Client: The target is a DUF2007 domain-containing protein from Pseudomonadota: MRTVYEASNSIEAHILQGFLMQEGIATQVVGAYLQGGMGELPAQGFVRLLVGEDDYERARAAIARWEAASPLP

The starting nanobody, numbered sequentially along its chain, is: QVQLQESGGGLVQPGGSLRLSCIASGRTSSRSEFGWFRQVPGKERTFVSGISSDGGYTYYVNSVKGRFTISRDRAKNTVYLQMNSLKPEDTAVYYCAAGRRGDRGEYWGQGTQVTVSS

The predicted pose of the binder on its target:
């Protein structure tokens, strides 16, 4: 499993996970649960999306399309 | 900040339909991604459906595909979840949630109860 995206919040993470799953890409959301019991969130994004190594390039391509449809403010 | 208020929950029989509404207000709501989550007492809140900030992409967990439809009316700043063919397993408190890319803030409504039972 390889990190394909770092989301700024869990809503973004779950929506993007749903998008990738609809593209046929198995995606895990990791972060808040691994760290959520105890500590401060990391300085980077606190929720990561992971895909299998064989899906990485396809996932990045799908994310680029998603980013174009959900631009940063 | 974004403020969210859900409505449209209620008691319905199996096979029935409900439409949930989530009215969004605040300066960032036009650029927000929206999702519906649900929670059964004693369990974690789980994702149901989401919609991208421009409305171009919609997403559903497998258990609701074909039965639930998320949509957005930008003029009314309202996000909808049309729930058809409801099952007892859909019984939960449904929450509307909003987030923006690049923003660590998460905004949640207070929840609306959906109960599916005979």
């Amino acid at each position: 499993m390889r990190t394909v995206y770092e989301a700024s919040n869990s809503i973004e993470a779950h929506i993007l996970q749903g998008f990738l799953m609809q593209e046929g890409i198995a995606t895990q959301v990791v972060g808040a649960y691994l760290q959520g019991g105890m500590g401060e969130l990391p300085a980077q994004g606190f929720v990561r999306l992971l895909v299998g190594e064989d899906d990485y390039e396809r996932a990045r391509a799908a994310i680029a399309r998603w980013e174009a449809a959900s631009p940063l403010p | 900040q974004v403020q969210l208020q859900e409505s449209g929950g209620g008691l319905v029989q199996p096979g029935g339909s409900l439409r949930l509404s989530c009215i969004a207000s605040g300066r960032t709501s036009s650029r927000s991604e929206f999702g519906w989550f649900r929670q059964v007492p004693g369990k974690e809140r789980t994702f149901v459906s989401g919609i991208s900030s421009d409305g171009g992409y919609t997403y559903y967990v497998n258990s609701v595909k074909g039965r639930f439809t998320i949509s957005r009316d930008r003029a009314k700043n309202t996000v909808y979840l049309q729930m058809n063919s409801l099952k007892p397993e859909d019984t939960a408190v449904y929450y509307c949630a909003a987030g923006r890319r690049g923003d660590r803030g998460e905004y949640w409504g207070q929840g609306t109860q959906v109960t599916v039972s005979s």

Consultant: All the structures and outcomes here come from computation, not from experiment.

Client: Is D54H/D103E/R104K likely to strengthen binding?

Consultant: No, it is probably neutral. The binder's His54 gains a hydrogen bond to the backbone of target Ala69, Lys104 settles against target Phe46, and Glu103 keeps the backbone bond to target Asn9. Some contacts with target Trp66 and Gln22 disappear, perhaps cancelling the gains.

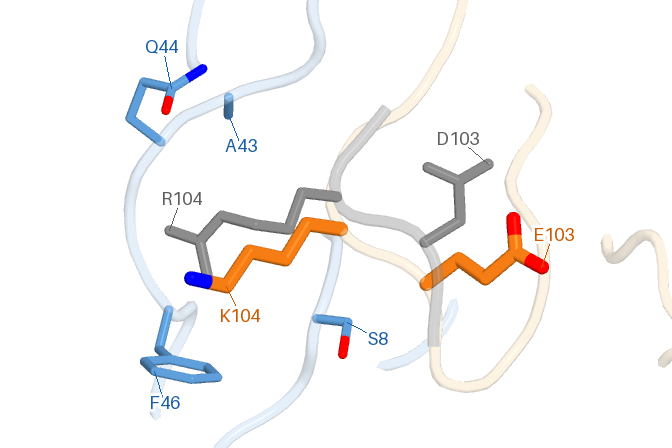
R104K and D103E near target Ser8 and Phe46, with the old binder laid onto the new pose, old side chains gray, new ones orange and target residues blue. In every panel, a dashed line is a polar contact in that particular model; only those that persist from model to model count as bonds in the text.

Client: Does Y59E/G102N reduce the binder's predicted affinity?

Consultant: No, the prediction stays about the same. Binder Tyr59 lies against target Ile15, Gly18, Phe19 and Gln22 and hydrogen-bonds to Trp66, whereas glutamate reaches only Gly18. The pose shifts, and new bonds to target Ser8 and Asn9 may compensate.

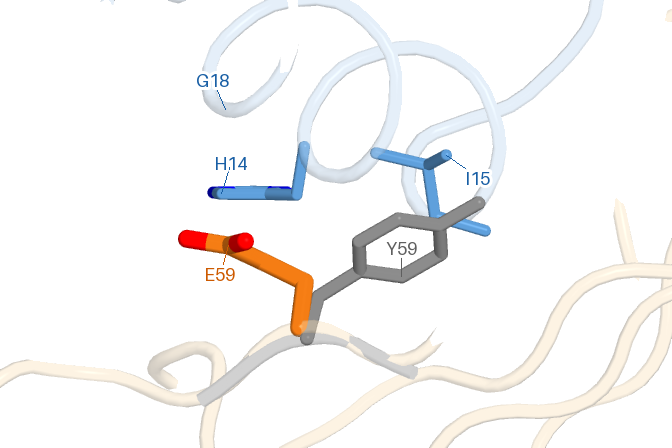
Y59E near target His14, Ile15 and Gly18, with the old binder laid onto the new pose.

Client: Would E33Y/R100W/R101K be predicted to bind weaker than the current lead, or stronger?

Consultant: Probably neither. The binder's new Tyr33 trades target Trp66 for Asn9, Ile11, Glu12 and Ile15, and Trp100 preserves the backbone bond to Asn9. Of binder Arg101's broad network, lysine retains only the salt bridge to target Glu67.

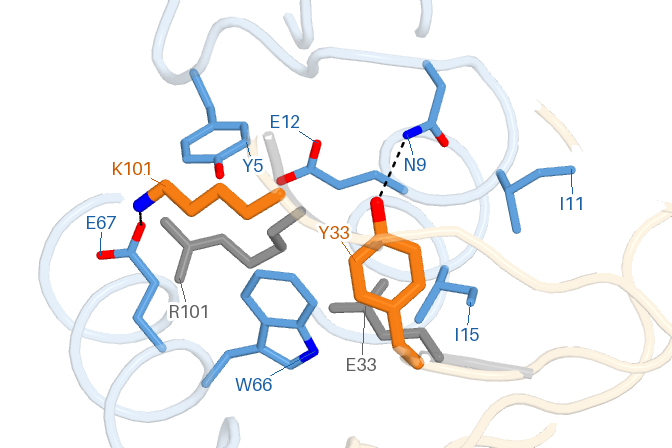
R101K and E33Y among target Asn9, Glu12, Trp66 and Glu67.

Client: Is S53G/T58A likely to improve binding?

Consultant: No, little change is predicted. Binder Ser53 only grazes the target, so glycine has little to lose. Ala58 gives up threonine's backbone bond to target Gln22, which appears dispensable.

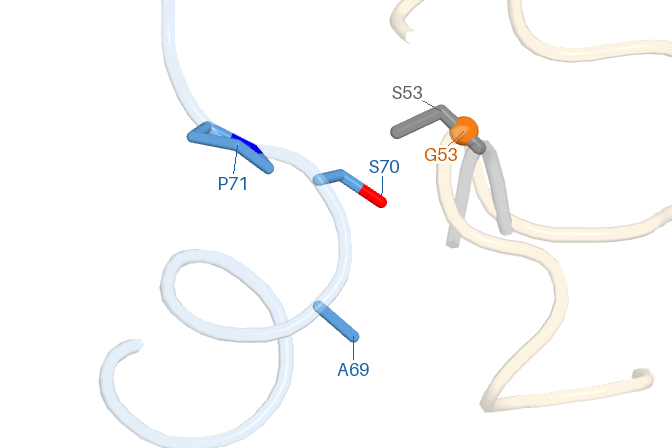
S53G beside target Ala69, Ser70 and Pro71.

Client: Does E33H/Y59I/A97L lower computed affinity?

Consultant: No, it is expected to hold steady. Binder His33 leaves target Trp66 for Ile11, Glu12 and Ile15, while Ile59 covers less of that helix than tyrosine does. Binder Leu97 meets target Ile11, as alanine already does.

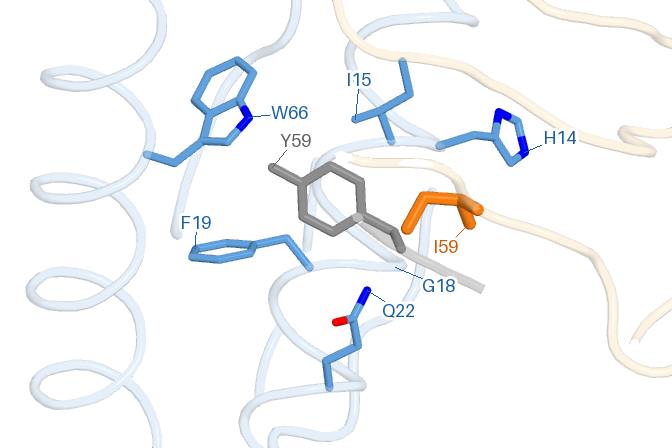
Y59I with target Ile15, Gly18, Phe19 and Gln22.

Client: Would R100T/R101N/E106K be expected to bind weaker or stronger?

Consultant: Much weaker, most likely. No reliable pose emerges, so I can only infer from the old contacts. Binder Arg101 forms salt bridges with target Glu12 and Glu67, and binder Glu106 hydrogen-bonds to target Ser10. Removing one charge and reversing the other could undo both anchors, though losing Arg100 may contribute.

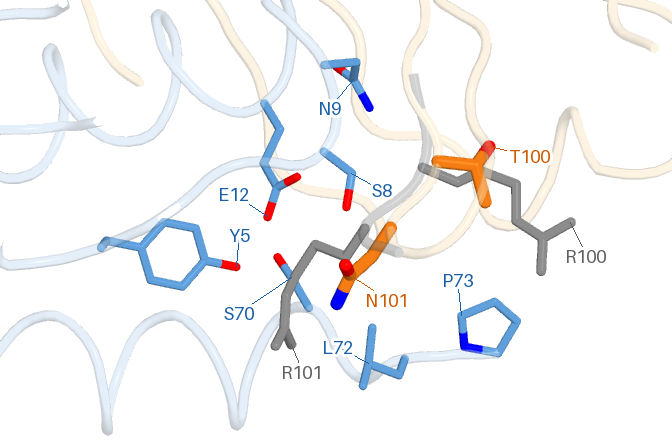
R101N and R100T near target Asn9, Glu12 and Pro73, with the variant laid onto the earlier pose.

Client: Is T58W/Y59F/R101K likely to strengthen binding?

Consultant: No, it is probably neutral. Binder Trp58 keeps the backbone bond to target Gln22, while Phe59, lacking a hydroxyl, loses the bond to target Trp66. Binder Lys101 forms no salt bridge here but still lies along target Glu12, Trp66, Ser70 and Leu72, suggesting that another long, positive side chain can serve.

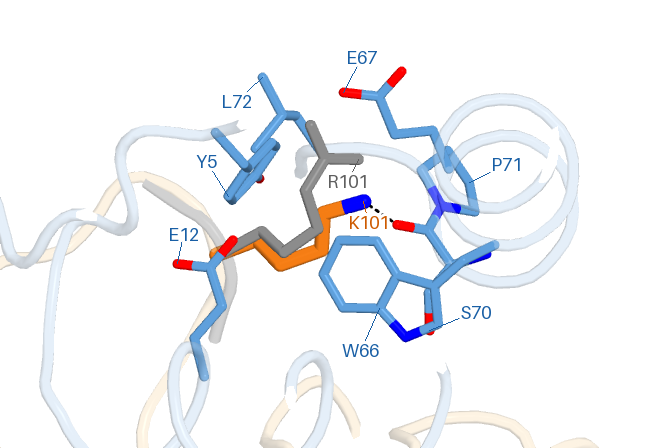
R101K with target Glu12, Trp66, Ser70 and Leu72.

Client: Does Y57I/R104G reduce modelled affinity?

Consultant: No, the prediction is roughly unchanged, and the starting design remains the current lead. Binder Ile57 keeps tyrosine's contacts with target Phe19 and Ala69 and adds Trp66. Binder Arg104 hardly engages the target, which may explain why glycine is tolerated.

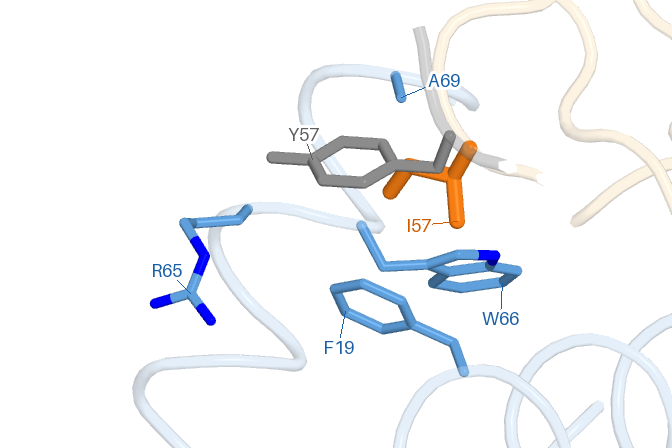
Y57I against target Phe19, Trp66 and Ala69.

Client: Would Y59H/G102S/D103V be predicted to bind weaker than the current lead, or stronger?

Consultant: Stronger, most likely, and it becomes the current lead. Binder Ser102 touches target Leu72 and makes a backbone bond to Glu12, while Val103 keeps its backbone bond to target Asn9. The smaller His59 meets only target Gly18, but binder Tyr57 now reaches Ile15 and the Gly18 backbone. The trial doesn't separate these contributions.

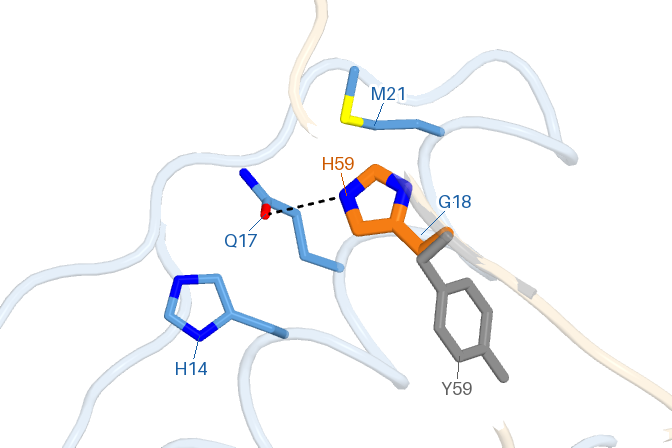
Y59H near target His14, Gln17 and Gly18, with the old binder laid onto the new pose.

Client: Is E33G/R101L likely to tighten binding?

Consultant: No, it probably weakens it greatly. Binder Gly33 all but loses contact with target Ile15. Leu101 still touches target Glu12 and Trp66 but lets go of Ser70, Pro71 and Leu72. A shorter, uncharged side chain plausibly suits this acidic patch poorly, although either mutation could be responsible.

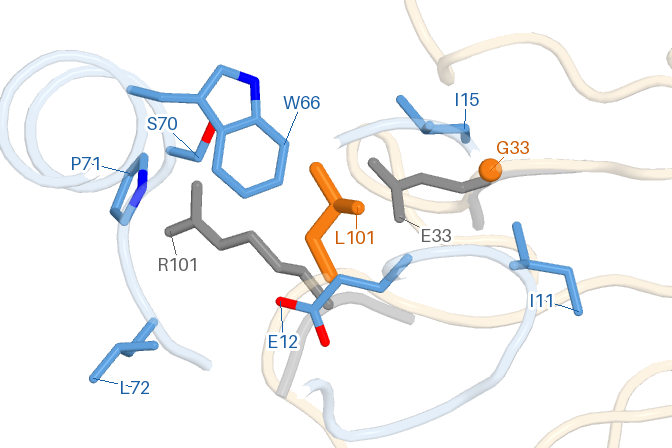
R101L and E33G with target Glu12, Ile15, Trp66 and Ser70.

Client: Does G50T/S102G reduce computed affinity?

Consultant: No, it is predicted to raise it, and both mutations carry forward. Binder Thr50 rests on target Ile15, which glycine scarcely reaches, and binder Phe37 picks up target His14 and Tyr33. Restoring Gly102 sacrifices contacts, so filling the space at position 50 seems the likelier cause.

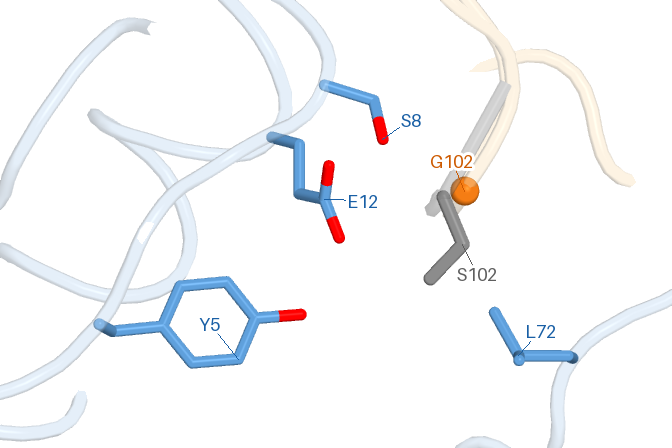
S102G near target Ser8, Glu12 and Leu72.

Client: Would E33V/A98I/G105L be expected to bind weaker or stronger?

Consultant: Far weaker, by prediction. Binder Leu105 touches target Glu40 but loses glycine's backbone bond to Ser8, and binder Arg101 switches its salt bridge from target Glu12 to Glu67. Val33 adds contact with target Ile11, which Ile98 only brushes. With new backbone bonds forming too, the contacts don't readily explain so large a drop.

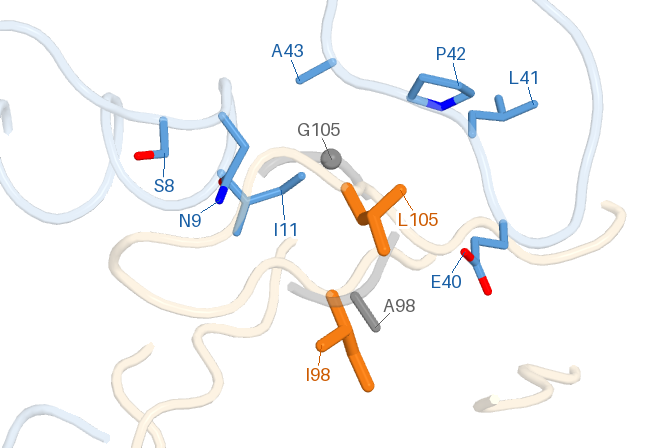
G105L and A98I near target Ser8, Ile11 and Glu40.

Client: Is R101Y/R104S likely to strengthen binding?

Consultant: No, it probably weakens it. Binder Tyr101 hydrogen-bonds to target Glu67 but forfeits the salt bridge to Glu12 and the bond to the Ser70 backbone. Ser104 lacks arginine's packing against target Ser8 and Phe46. Lost charge and lost reach may both matter.

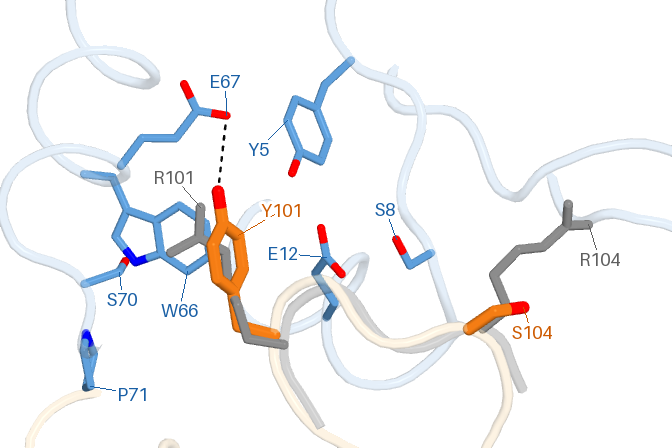
R101Y and R104S with target Ser8, Glu12, Trp66 and Glu67.

Client: Does E33D/Y57S/G105R lower predicted affinity?

Consultant: No, computed affinity rises, making this the current lead. Binder Arg105 lies against target Glu40, where opposite charges may help, though no salt bridge is modelled. Asp33 stays on target Ile15, Ser57 releases target Phe19, and binder Arg101 swaps its salt bridge with target Glu12 for a bond to the Glu67 backbone. No single mutation can be credited.

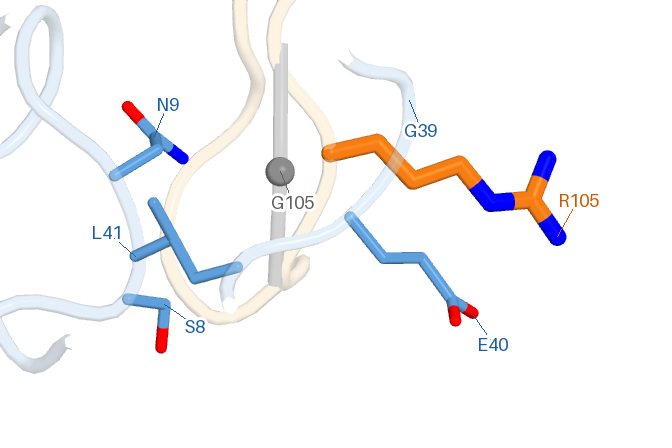
G105R beside target Ser8, Gly39 and Glu40.

Client: Would A97F/G102R be predicted to bind weaker than the current lead, or stronger?

Consultant: Much weaker, most likely. Binder Arg102 gains a salt bridge to target Glu67 and Phe97 stays on target Ile11, but binder Glu106 loses Ile11 and binder Phe37 loses target Tyr33. The added bulk may disturb neighbouring packing, though the contacts leave the cause uncertain.

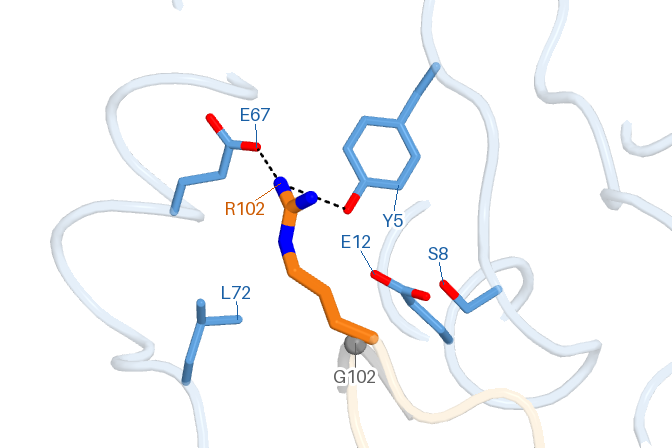
G102R among target Glu12, Glu67 and Leu72.

Client: Is H59Y/G99D/G102R likely to improve binding?

Consultant: No, a large loss is predicted. Binder Tyr59 adds target Met21 but lacks histidine's hydrogen bond to Gln17. Asp99 bonds to target Asn9, while the pose shifts and binder positions 100 and 102 lose their backbone bonds to target Asn9 and Glu12. Replacing two glycines may distort the CDR3 loop.

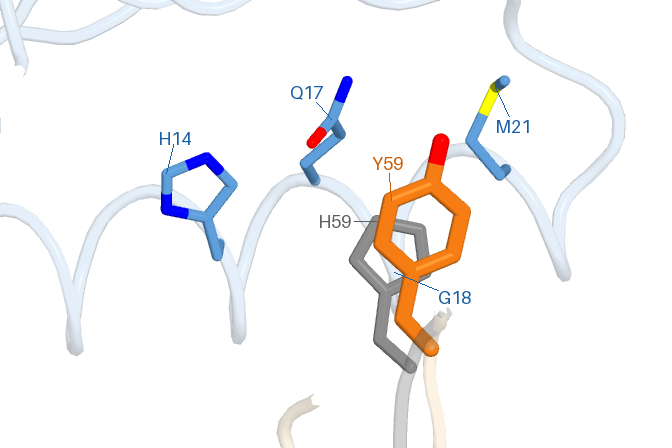
H59Y with target Gln17, Gly18 and Met21.

Client: Which design comes out best?

Consultant: The one carrying E33D/G50T/Y57S/Y59H/D103V/G105R. It is predicted to bind far better than the start, with a confidently modelled interface: QVQLQESGGGLVQPGGSLRLSCIASGRTSSRSDFGWFRQVPGKERTFVSTISSDGGSTHYVNSVKGRFTISRDRAKNTVYLQMNSLKPEDTAVYYCAAGRRGVRREYWGQGTQVTVSS

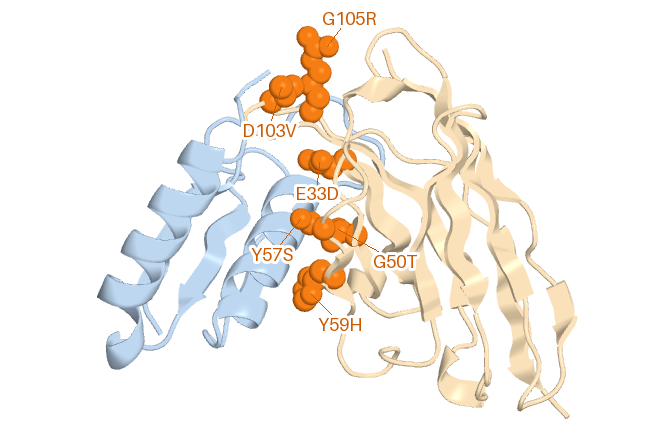
The final complex, with the target pale blue, the binder pale orange and side chains that differ from the start as orange spheres.

Client: What does this target want from a binder?

Consultant: The predictions favor a long, positive side chain at binder position 101, lying among target Glu12, Trp66, Glu67, Ser70 and Leu72. Arginine fits and lysine appears tolerated. Around it, binder positions 100, 102 and 103 make backbone bonds to target Asn9 and Glu12, so loop shape probably matters. Binder Glu106 supplies hydrogen bonds to target Ser10, while Arg104 and Arg105 reach target Phe46 and Glu40.

Along the target helix from Ile11 to Gly18, they favor the binder's compact Ala97, Asp33 and Thr50, aromatic Phe37 and Phe47 against target His14, and a hydrogen-bonding His59. Binder positions 53, 54, 57 and 58 seem forgiving.

They disfavor uncharged residues at 101 and arginine at 102, and suggest caution with lysine at 106, aspartate at 99, or phenylalanine, isoleucine and leucine at 97, 98 and 105 respectively. Each appears only alongside other mutations, so these warnings are inferences.